Client: My target is a type I restriction modification DNA specificity domain-containing protein from Bacillota, and my binder is a nanobody.

The target sequence: MFGDPITNSKEWNTFELREGIKEIKYGTSKPPIFSEEGIPFVRATNIKFGRIIENDMKYISEYEAEKIEKCKLSLGDTIIVRSGANTGDNAFVSEEYVGSYGGYDIIVKLNEKINYIFLNALLNSIYRETIIQPLTRRAGQPHLNSEQIQSLVIYNPPIELQNQFADFVKQVDKLKFILHLV

The starting design: DVQLVESGGGLVQPGGSLRLSCAASGRTISTINMGWFRQAPGKEREFVVAIARGSSPDDAVSLEGRFTISRDNAKNTVYLQINSLRPEDTAVYYCASYVSTVINYTDDEDDFTYWGQGTLVTVSS

Structure prediction before any mutation:
Amino acid sequence: MFGDPITNSKEWNTFELREGIKEIKYGTSKPPIFSEEGIPFVRATNIKFGRIIENDMKYISEYEAEKIEKCKLSLGDTIIVRSGANTGDNAFVSEEYVGSYGGYDIIVKLNEKINYIFLNALLNSIYRETIIQPLTRRAGQPHLNSEQIQSLVIYNPPIELQNQFADFVKQVDKLKFILHLV
Amino acid sequence: DVQLVESGGGLVQPGGSLRLSCAASGRTISTINMGWFRQAPGKEREFVVAIARGSSPDDAVSLEGRFTISRDNAKNTVYLQINSLRPEDTAVYYCASYVSTVINYTDDEDDFTYWGQGTLVTVSS
Repeated sequence: MFGDPITNSKEWNTFELREGIKEIKYGTSKPPIFSEEGIPFVRATNIKFGRIIENDMKYISEYEAEKIEKCKLSLGDTIIVRSGANTGDNAFVSEEYVGSYGGYDIIVKLNEKINYIFLNALLNSIYRETIIQPLTRRAGQPHLNSEQIQSLVIYNPPIELQNQFADFVKQVDKLKFILHLV
Repeated sequence: DVQLVESGGGLVQPGGSLRLSCAASGRTISTINMGWFRQAPGKEREFVVAIARGSSPDDAVSLEGRFTISRDNAKNTVYLQINSLRPEDTAVYYCASYVSTVINYTDDEDDFTYWGQGTLVTVSS
């Protein structure tokens, strides 16, 4: 729909991602006390294929959550893994994870200039390996910081087209669920 | 440009308290992001506490509750209060800052571009 994000062959306007960001937060560096059930606590191991997955999900009590209120996830937040082997892996916060809490990773809160489903698709395209992966190199282990994320140059199609794309993605996801009846 | 000068380090007893100061010049401290890091002998530098520009000290991000940060805008100075000191708190403490156009609640030292020279805190064993 939008063409190759690296070559930008359709010649969309571009901007640095900071222009689409309302706020960046880092998640907690000190792990909370986990419970067998409660509020989901999303860690790097839960960030796969552009989505939050429930495999080995940890949970926290409301008491623990109050200590890390800054890490609370909202609809459409982008979570980006900032260290370790999976640095650069990212997902958006869907409705089922609203009010969950993020761990160590970076939480990007978007403004109205960019649709979060559109951004997710872009960041998980060839852009992931071509642009993001090279930024993760530093002495020691892989790492990303907020300035590197803010400085990412992306194409910015009109917001109406981004929203149209996002609606299509939601419909495809809905059909997959219905077809599997799982 | 931001210049930072730490002071207030010294020898203290376990269980005591200490207040470190960071005098800033070049910018008003309420408009920049400020933080404290420390480096113990033989260890990597680690985050202690930070406050985002224009935010309340109550919203500051800290390693533990016994570390708190505050501002004195009249002196253009930021303070680190360390309570319940332990021998493992022995380290060189660094004040750091950075300028950003986005509100950023960071604990990542790579986001900080201006650093002081450090002040040594020694907690007797």

How does it sit on the target?

Consultant: Almost entirely through CDR3. Numbering each chain sequentially, binder I103 and Y105 pair their backbones with the target strand at I24 and Y26. Binder V102 rests against target R18, I21 and Q150, and binder N104 hydrogen-bonds to target S146. An acidic stretch follows: D107 and D110 form salt bridges with target R82 and R138 respectively, while D108 and D111 gather around target Y26. Framework residue V61 touches target K70.

The structures are models, and every effect on binding comes from a computed score rather than a measurement. Each trial alters the best design so far, called the template.

Client: The first trial is D107→H. How does it do?

Consultant: It scores below the starting design. The aspartate pairs with R82 in a target loop, and the histidine variant cannot be placed reliably. A mostly neutral ring is presumably a poor substitute for a negative charge beside arginine.

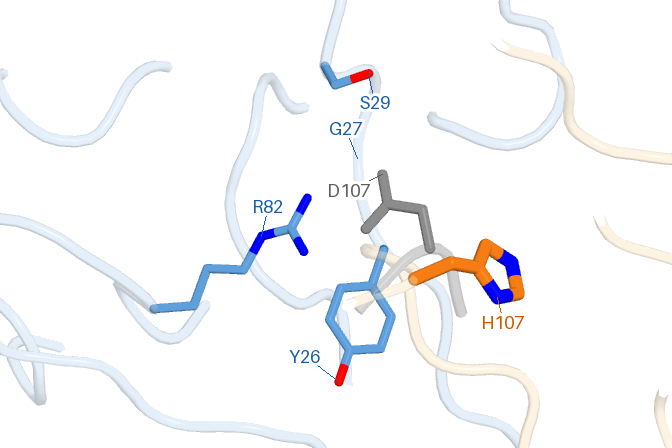
D107→H laid onto the earlier pose near target Y26 and R82, with the old side chain gray, the new one orange and target residues blue. Only one of the repeated predictions is pictured each time, with dashes for its possible hydrogen bonds; only those that persist from model to model count as bonds in the text.

Client: What about D108→R?

Consultant: That is a predicted loss. D108 lies against target Y26 and hydrogen-bonds to target H143. Arginine is longer and oppositely charged, and either could interfere, but its pose is too uncertain to tell.

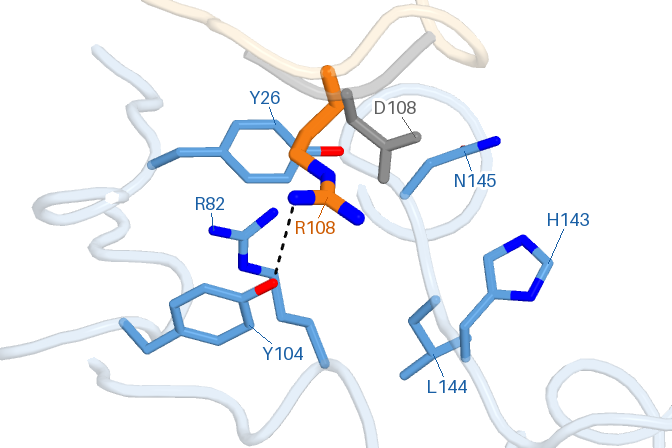
D108→R, with target Y26, R82, H143 and N145.

Client: And N104→F?

Consultant: It scores below the template. N104 sits between the binder's strand-pairing residues and bonds to target S146. Phenylalanine cannot make that hydrogen bond and may be too bulky, though there is no dependable pose to check.

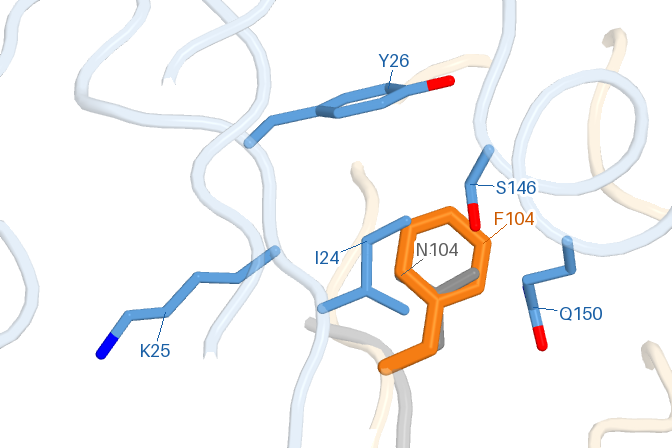
N104→F, with target I24, Y26 and S146.

Client: What does S100→T do?

Consultant: It brings a predicted gain and becomes the template. Serine and threonine both only graze target Q150, so the local contact does not explain it. Elsewhere, binder V102 now meets target I24, and binder T106 hydrogen-bonds to target Y26. The branched threonine may steady CDR3.

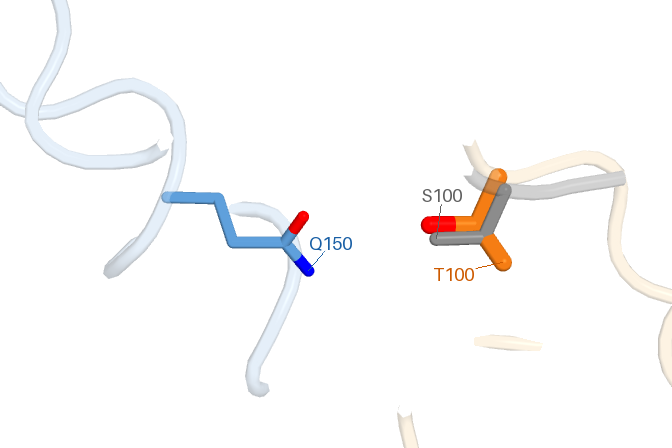
S100→T beside target Q150.

Client: How does Y98→H fare on that template?

Consultant: It scores below it. In the template, the tyrosine hydrogen-bonds to E147 and Q150 on a target helix. Histidine is shorter and may not reach them, but its placement is unresolved.

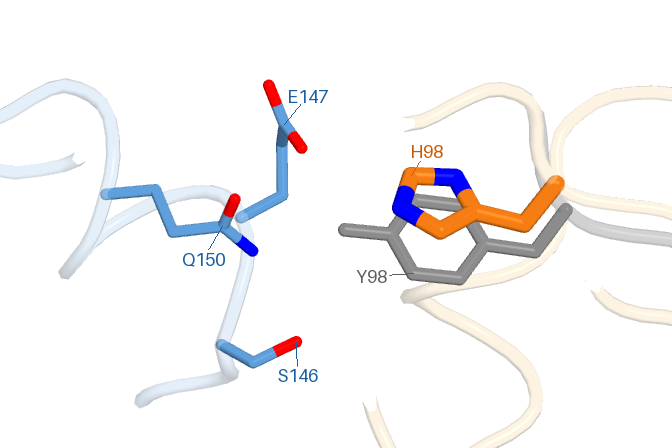
Y98→H, with target S146, E147 and Q150.

Client: What happens with N104→Y?

Consultant: A large predicted loss. The asparagine now touches target I24 as well as bonding to target S146, whereas tyrosine yields no trustworthy pose. Together with phenylalanine, this suggests too little room for an aromatic ring, even one carrying a hydroxyl.

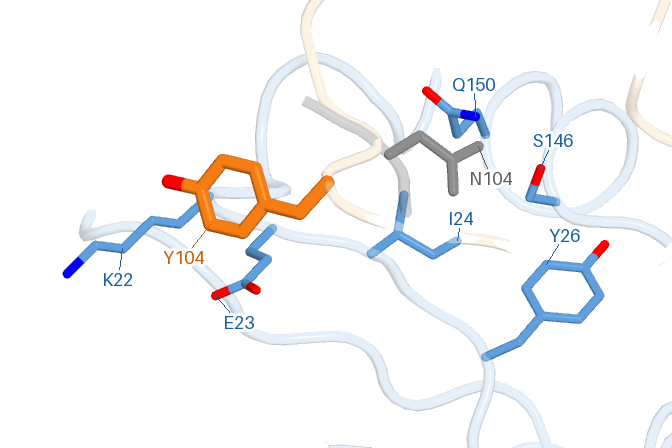
N104→Y, with target I24, Y26, S146 and Q150.

Client: And N104→V?

Consultant: This scores above the template and is carried forward. Valine gives up the bond to target S146 but stays against target I24. Binder Y98 picks up a bond to S146 and packing against target E147, and binder V102 reaches target E23, although binder T106 loses its bond to target Y26. Valine is compact and favors an extended backbone, which plausibly suits this strand pairing.

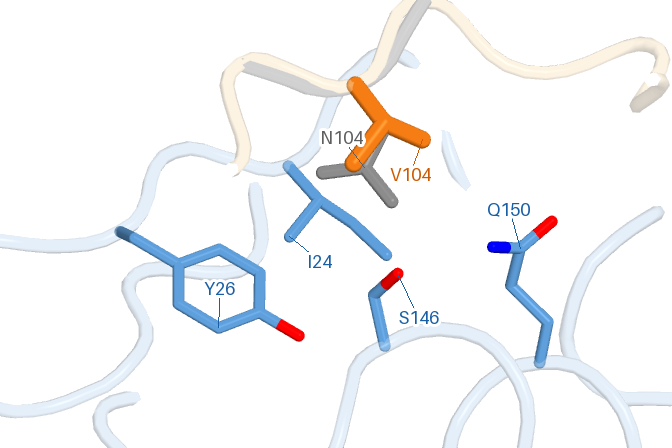
N104→V, with target I24, Y26 and S146.

Client: What comes of Y98→R?

Consultant: It scores far below the new template. Arginine forms a salt bridge with target E147, but tyrosine's hydrogen bonds to target S146 and Q150 disappear. Binder T100 also loses a bond it has by now made to Q150, and binder D111 shifts its packing from target N145 to Y26. The charge pair apparently cannot replace the wider network.

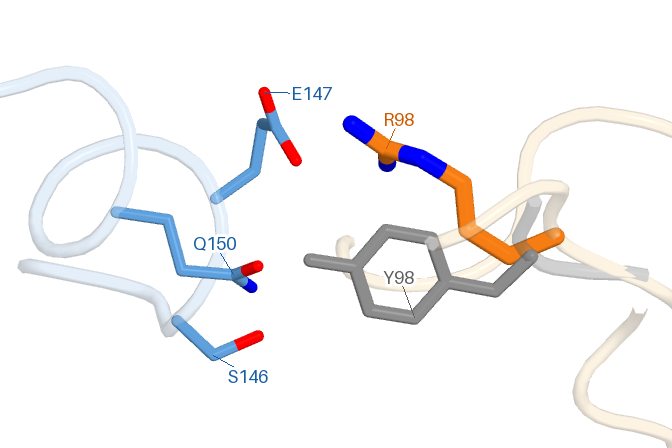
Y98→R beside target S146, E147 and Q150.

Client: How about Y105→M?

Consultant: The mutation is a predicted loss. Methionine keeps the backbone bonds to target I24 and Y26 and still lies against target K25, so the contacts leave this unexplained. A flat ring may simply cover the lysine's hydrocarbon stem better than a flexible chain does.

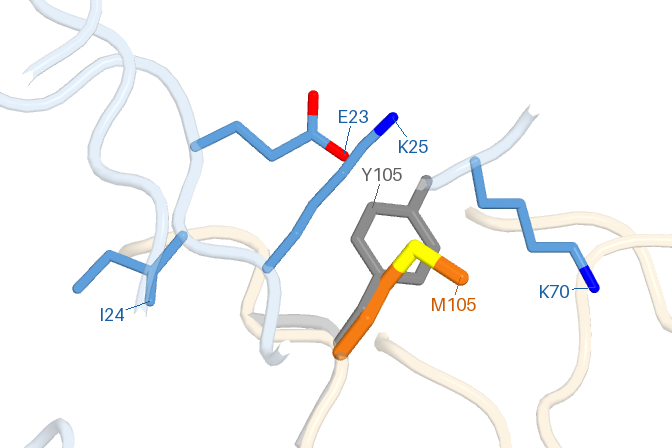
Y105→M, with target E23, I24, K25 and K70.

Client: What is the result for D111→K?

Consultant: It scores far below the template. D111 hydrogen-bonds to target Y26 and S146 and to the backbone of S146 and E147, while nestling against target N145. A carboxylate suits the exposed backbone NH groups at the start of a helix. Lysine cannot accept those bonds, a likely reason for the loss, and it has no reliable pose.

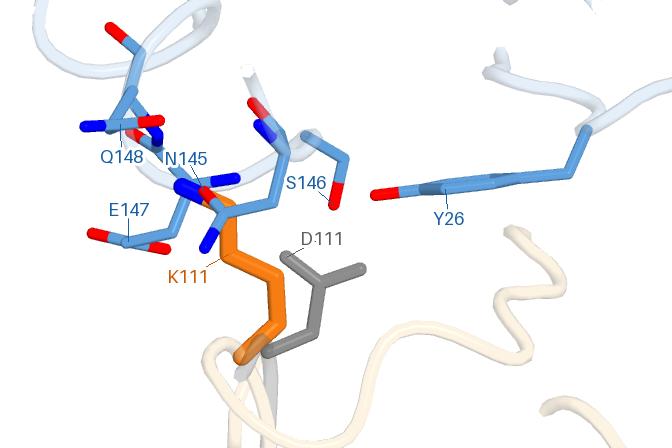
D111→K laid onto the earlier pose, with target Y26, N145, S146 and E147.

Client: And D108→L?

Consultant: The predicted loss is large. Leucine might preserve aspartate's packing against target Y26, but it cannot hydrogen-bond to target H143. That hints at a need for polarity here, although the variant's position is uncertain.

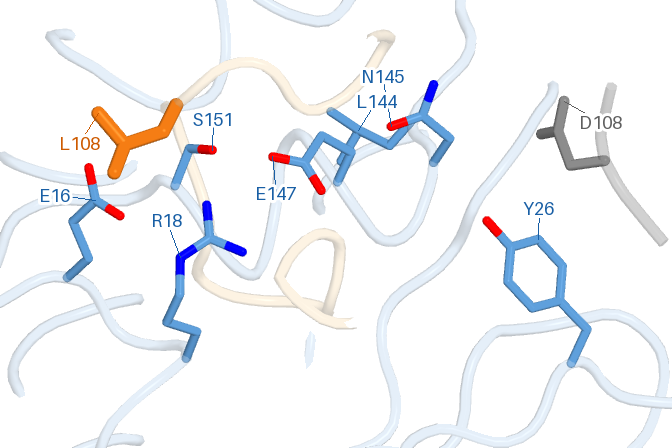
D108→L laid onto the earlier pose, with target Y26, L144 and N145.

Client: Where does T106→I land?

Consultant: Far below the template. Threonine rests on target Y26, and with isoleucine the model settles on no convincing arrangement. Both branch close to the backbone, so the added bulk or the missing hydroxyl is the likelier cause.

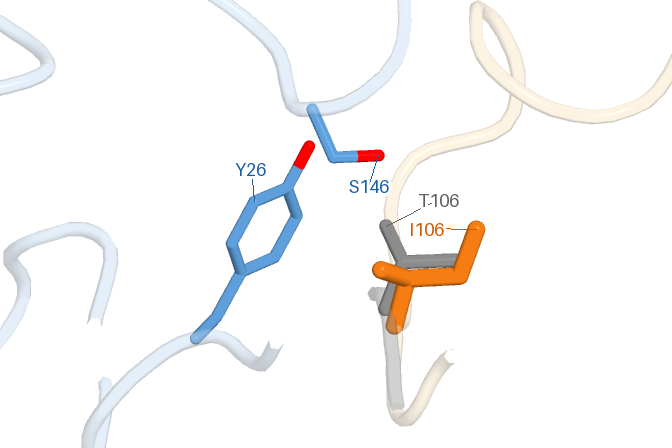
T106→I, with target Y26 and S146.

Client: What about D110→S?

Consultant: It gives a predicted gain, and the template now carries it. By this stage D110 only leans on target N145, without its initial salt bridge to target R138. Serine hydrogen-bonds to N145 through both side chain and backbone, so a small hydroxyl group seems a better partner for this loop's amide.

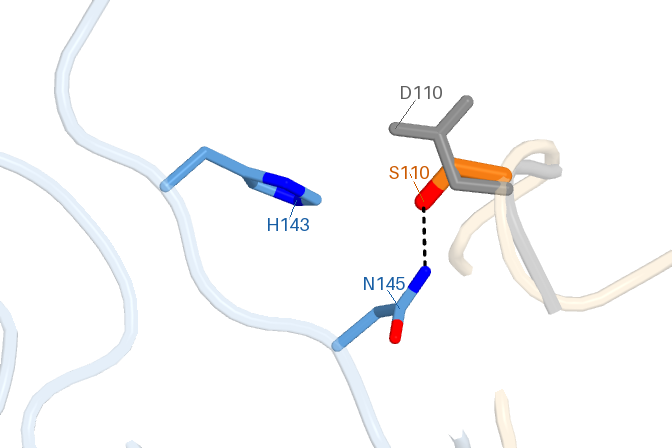
D110→S, with target H143 and N145.

Client: How does Y98→V compare?

Consultant: It scores below the template. Tyrosine bonds to target S146, E147 and Q150, including the E147 backbone, while valine keeps no consistent contact with the target. It is probably too short, and it has no polar tip.

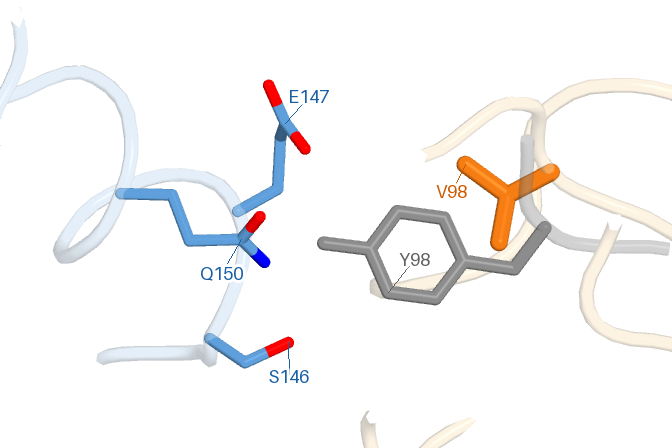
Y98→V, with target S146, E147 and Q150.

Client: And S110→T?

Consultant: That scores above the template and replaces it. Threonine retains serine's hydrogen bonds to target N145 and adds packing against target H143. The extra methyl group appears to supply contact without disturbing the polar fit.

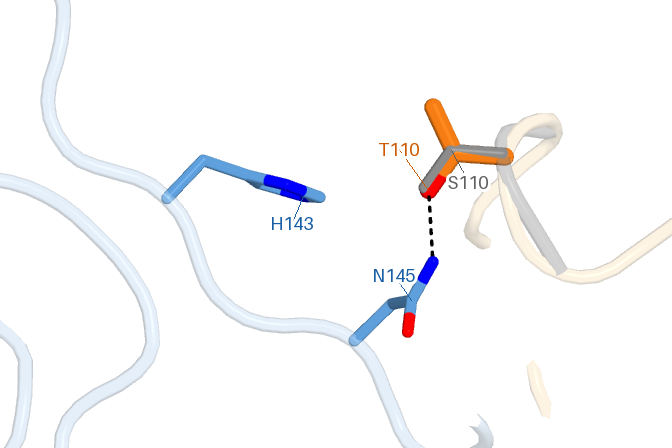
S110→T beside target H143 and N145.

Client: What does Y98→R do with T110 in place?

Consultant: It is again a large predicted loss. Arginine pairs with target E147 but lacks tyrosine's bonds to target S146 and Q150, and binder T100 again lets go of Q150. Seeing the same trade on a different template strengthens the inference that the network matters more than the charge.

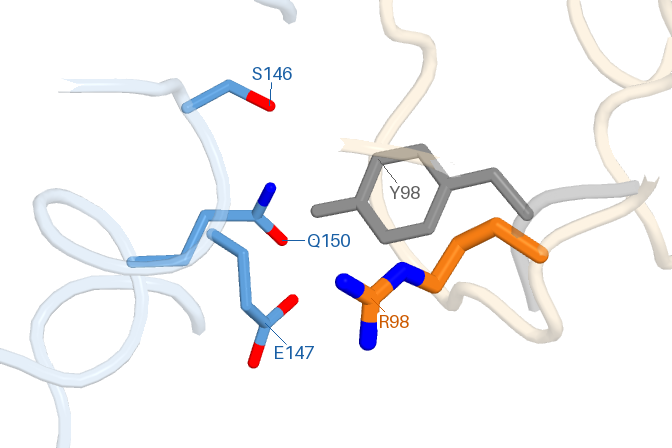
Y98→R, with target S146, E147 and Q150.

Client: How does T106→F turn out?

Consultant: It scores far below the template. Threonine sits against target Y26, which the larger phenylalanine only brushes. Binder V104 gains contact with Y26 and binder D108 gains a salt bridge to target R82, but binder Y98 loses its bond to target S146. As with isoleucine, a bigger nonpolar group seems to fit poorly, here perhaps by displacing the loop.

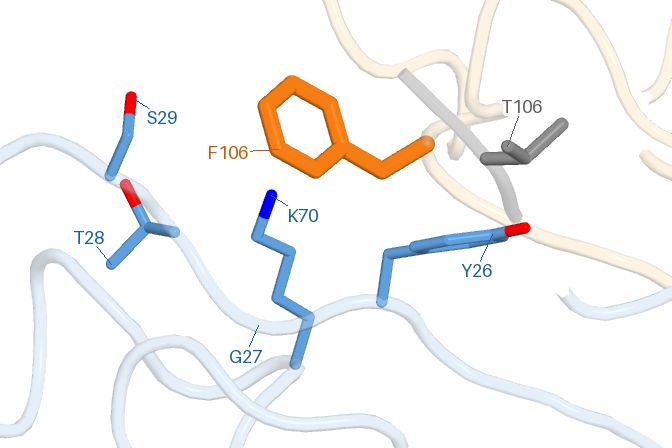
T106→F, with target Y26, G27, S29 and K70.

Client: And D108→S?

Consultant: A large predicted loss. Serine still touches target Y26, but the hydrogen bond to target H143 is gone. Since arginine and leucine also score lower, polarity alone looks insufficient, and the site probably needs aspartate's particular reach and charge.

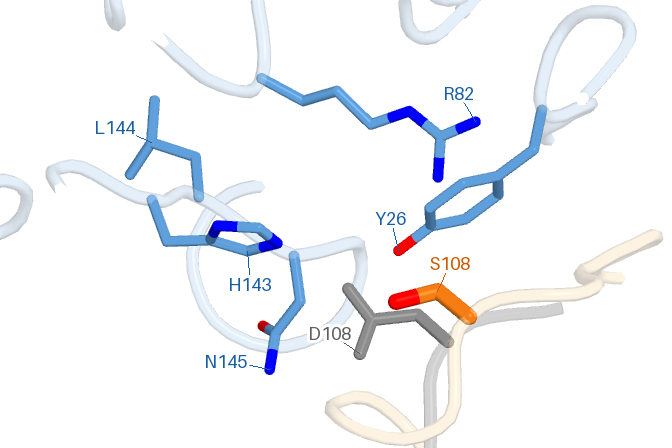
D108→S, with target Y26, R82, H143 and N145.

Client: Which design ranks highest overall?

Consultant: The one carrying S100→T, N104→V and D110→T, the last by way of serine. It scores far above the start, and its interface is predicted with confidence.

Its sequence: DVQLVESGGGLVQPGGSLRLSCAASGRTISTINMGWFRQAPGKEREFVVAIARGSSPDDAVSLEGRFTISRDNAKNTVYLQINSLRPEDTAVYYCASYVTTVIVYTDDETDFTYWGQGTLVTVSS

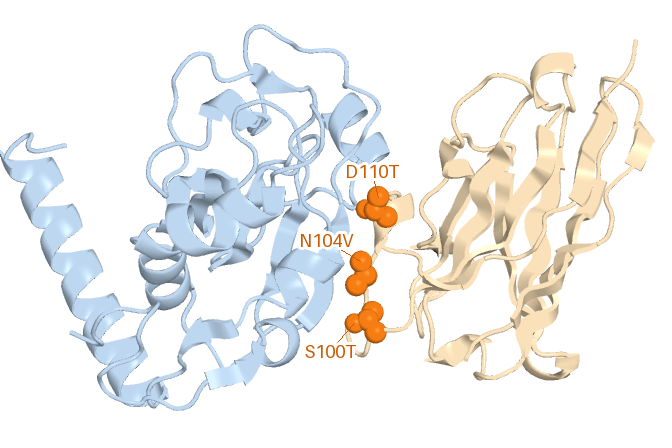
The whole final complex, with the target pale blue, the binder pale orange and the side chains that differ from the start as orange spheres.

Client: So what does this target want from a binder?

Consultant: The predictions favor a CDR3 that pairs with the target strand at I24 and Y26 through the backbone of binder I103 and Y105, with V102 packed alongside. Within that binder segment, they prefer compact valine at 104, tyrosine over methionine at 105, and threonine at 106.

Around it, they favor closely matched polar groups. Binder Y98 spans target S146, E147 and Q150, with binder T100 also bonding to Q150. Aspartates are preferred at binder 107 for target R82, at 108 for target H143, and at 111 for the helix beginning at target S146. At binder 110, a small hydroxyl side chain suits target N145, especially threonine, which also reaches H143.

The changes to avoid, on these predictions, are aromatic rings at binder 104, larger nonpolar groups at 106, replacing the aspartates at 107, 108 or 111, and trading Y98's hydrogen bonds for a shorter side chain or a salt bridge.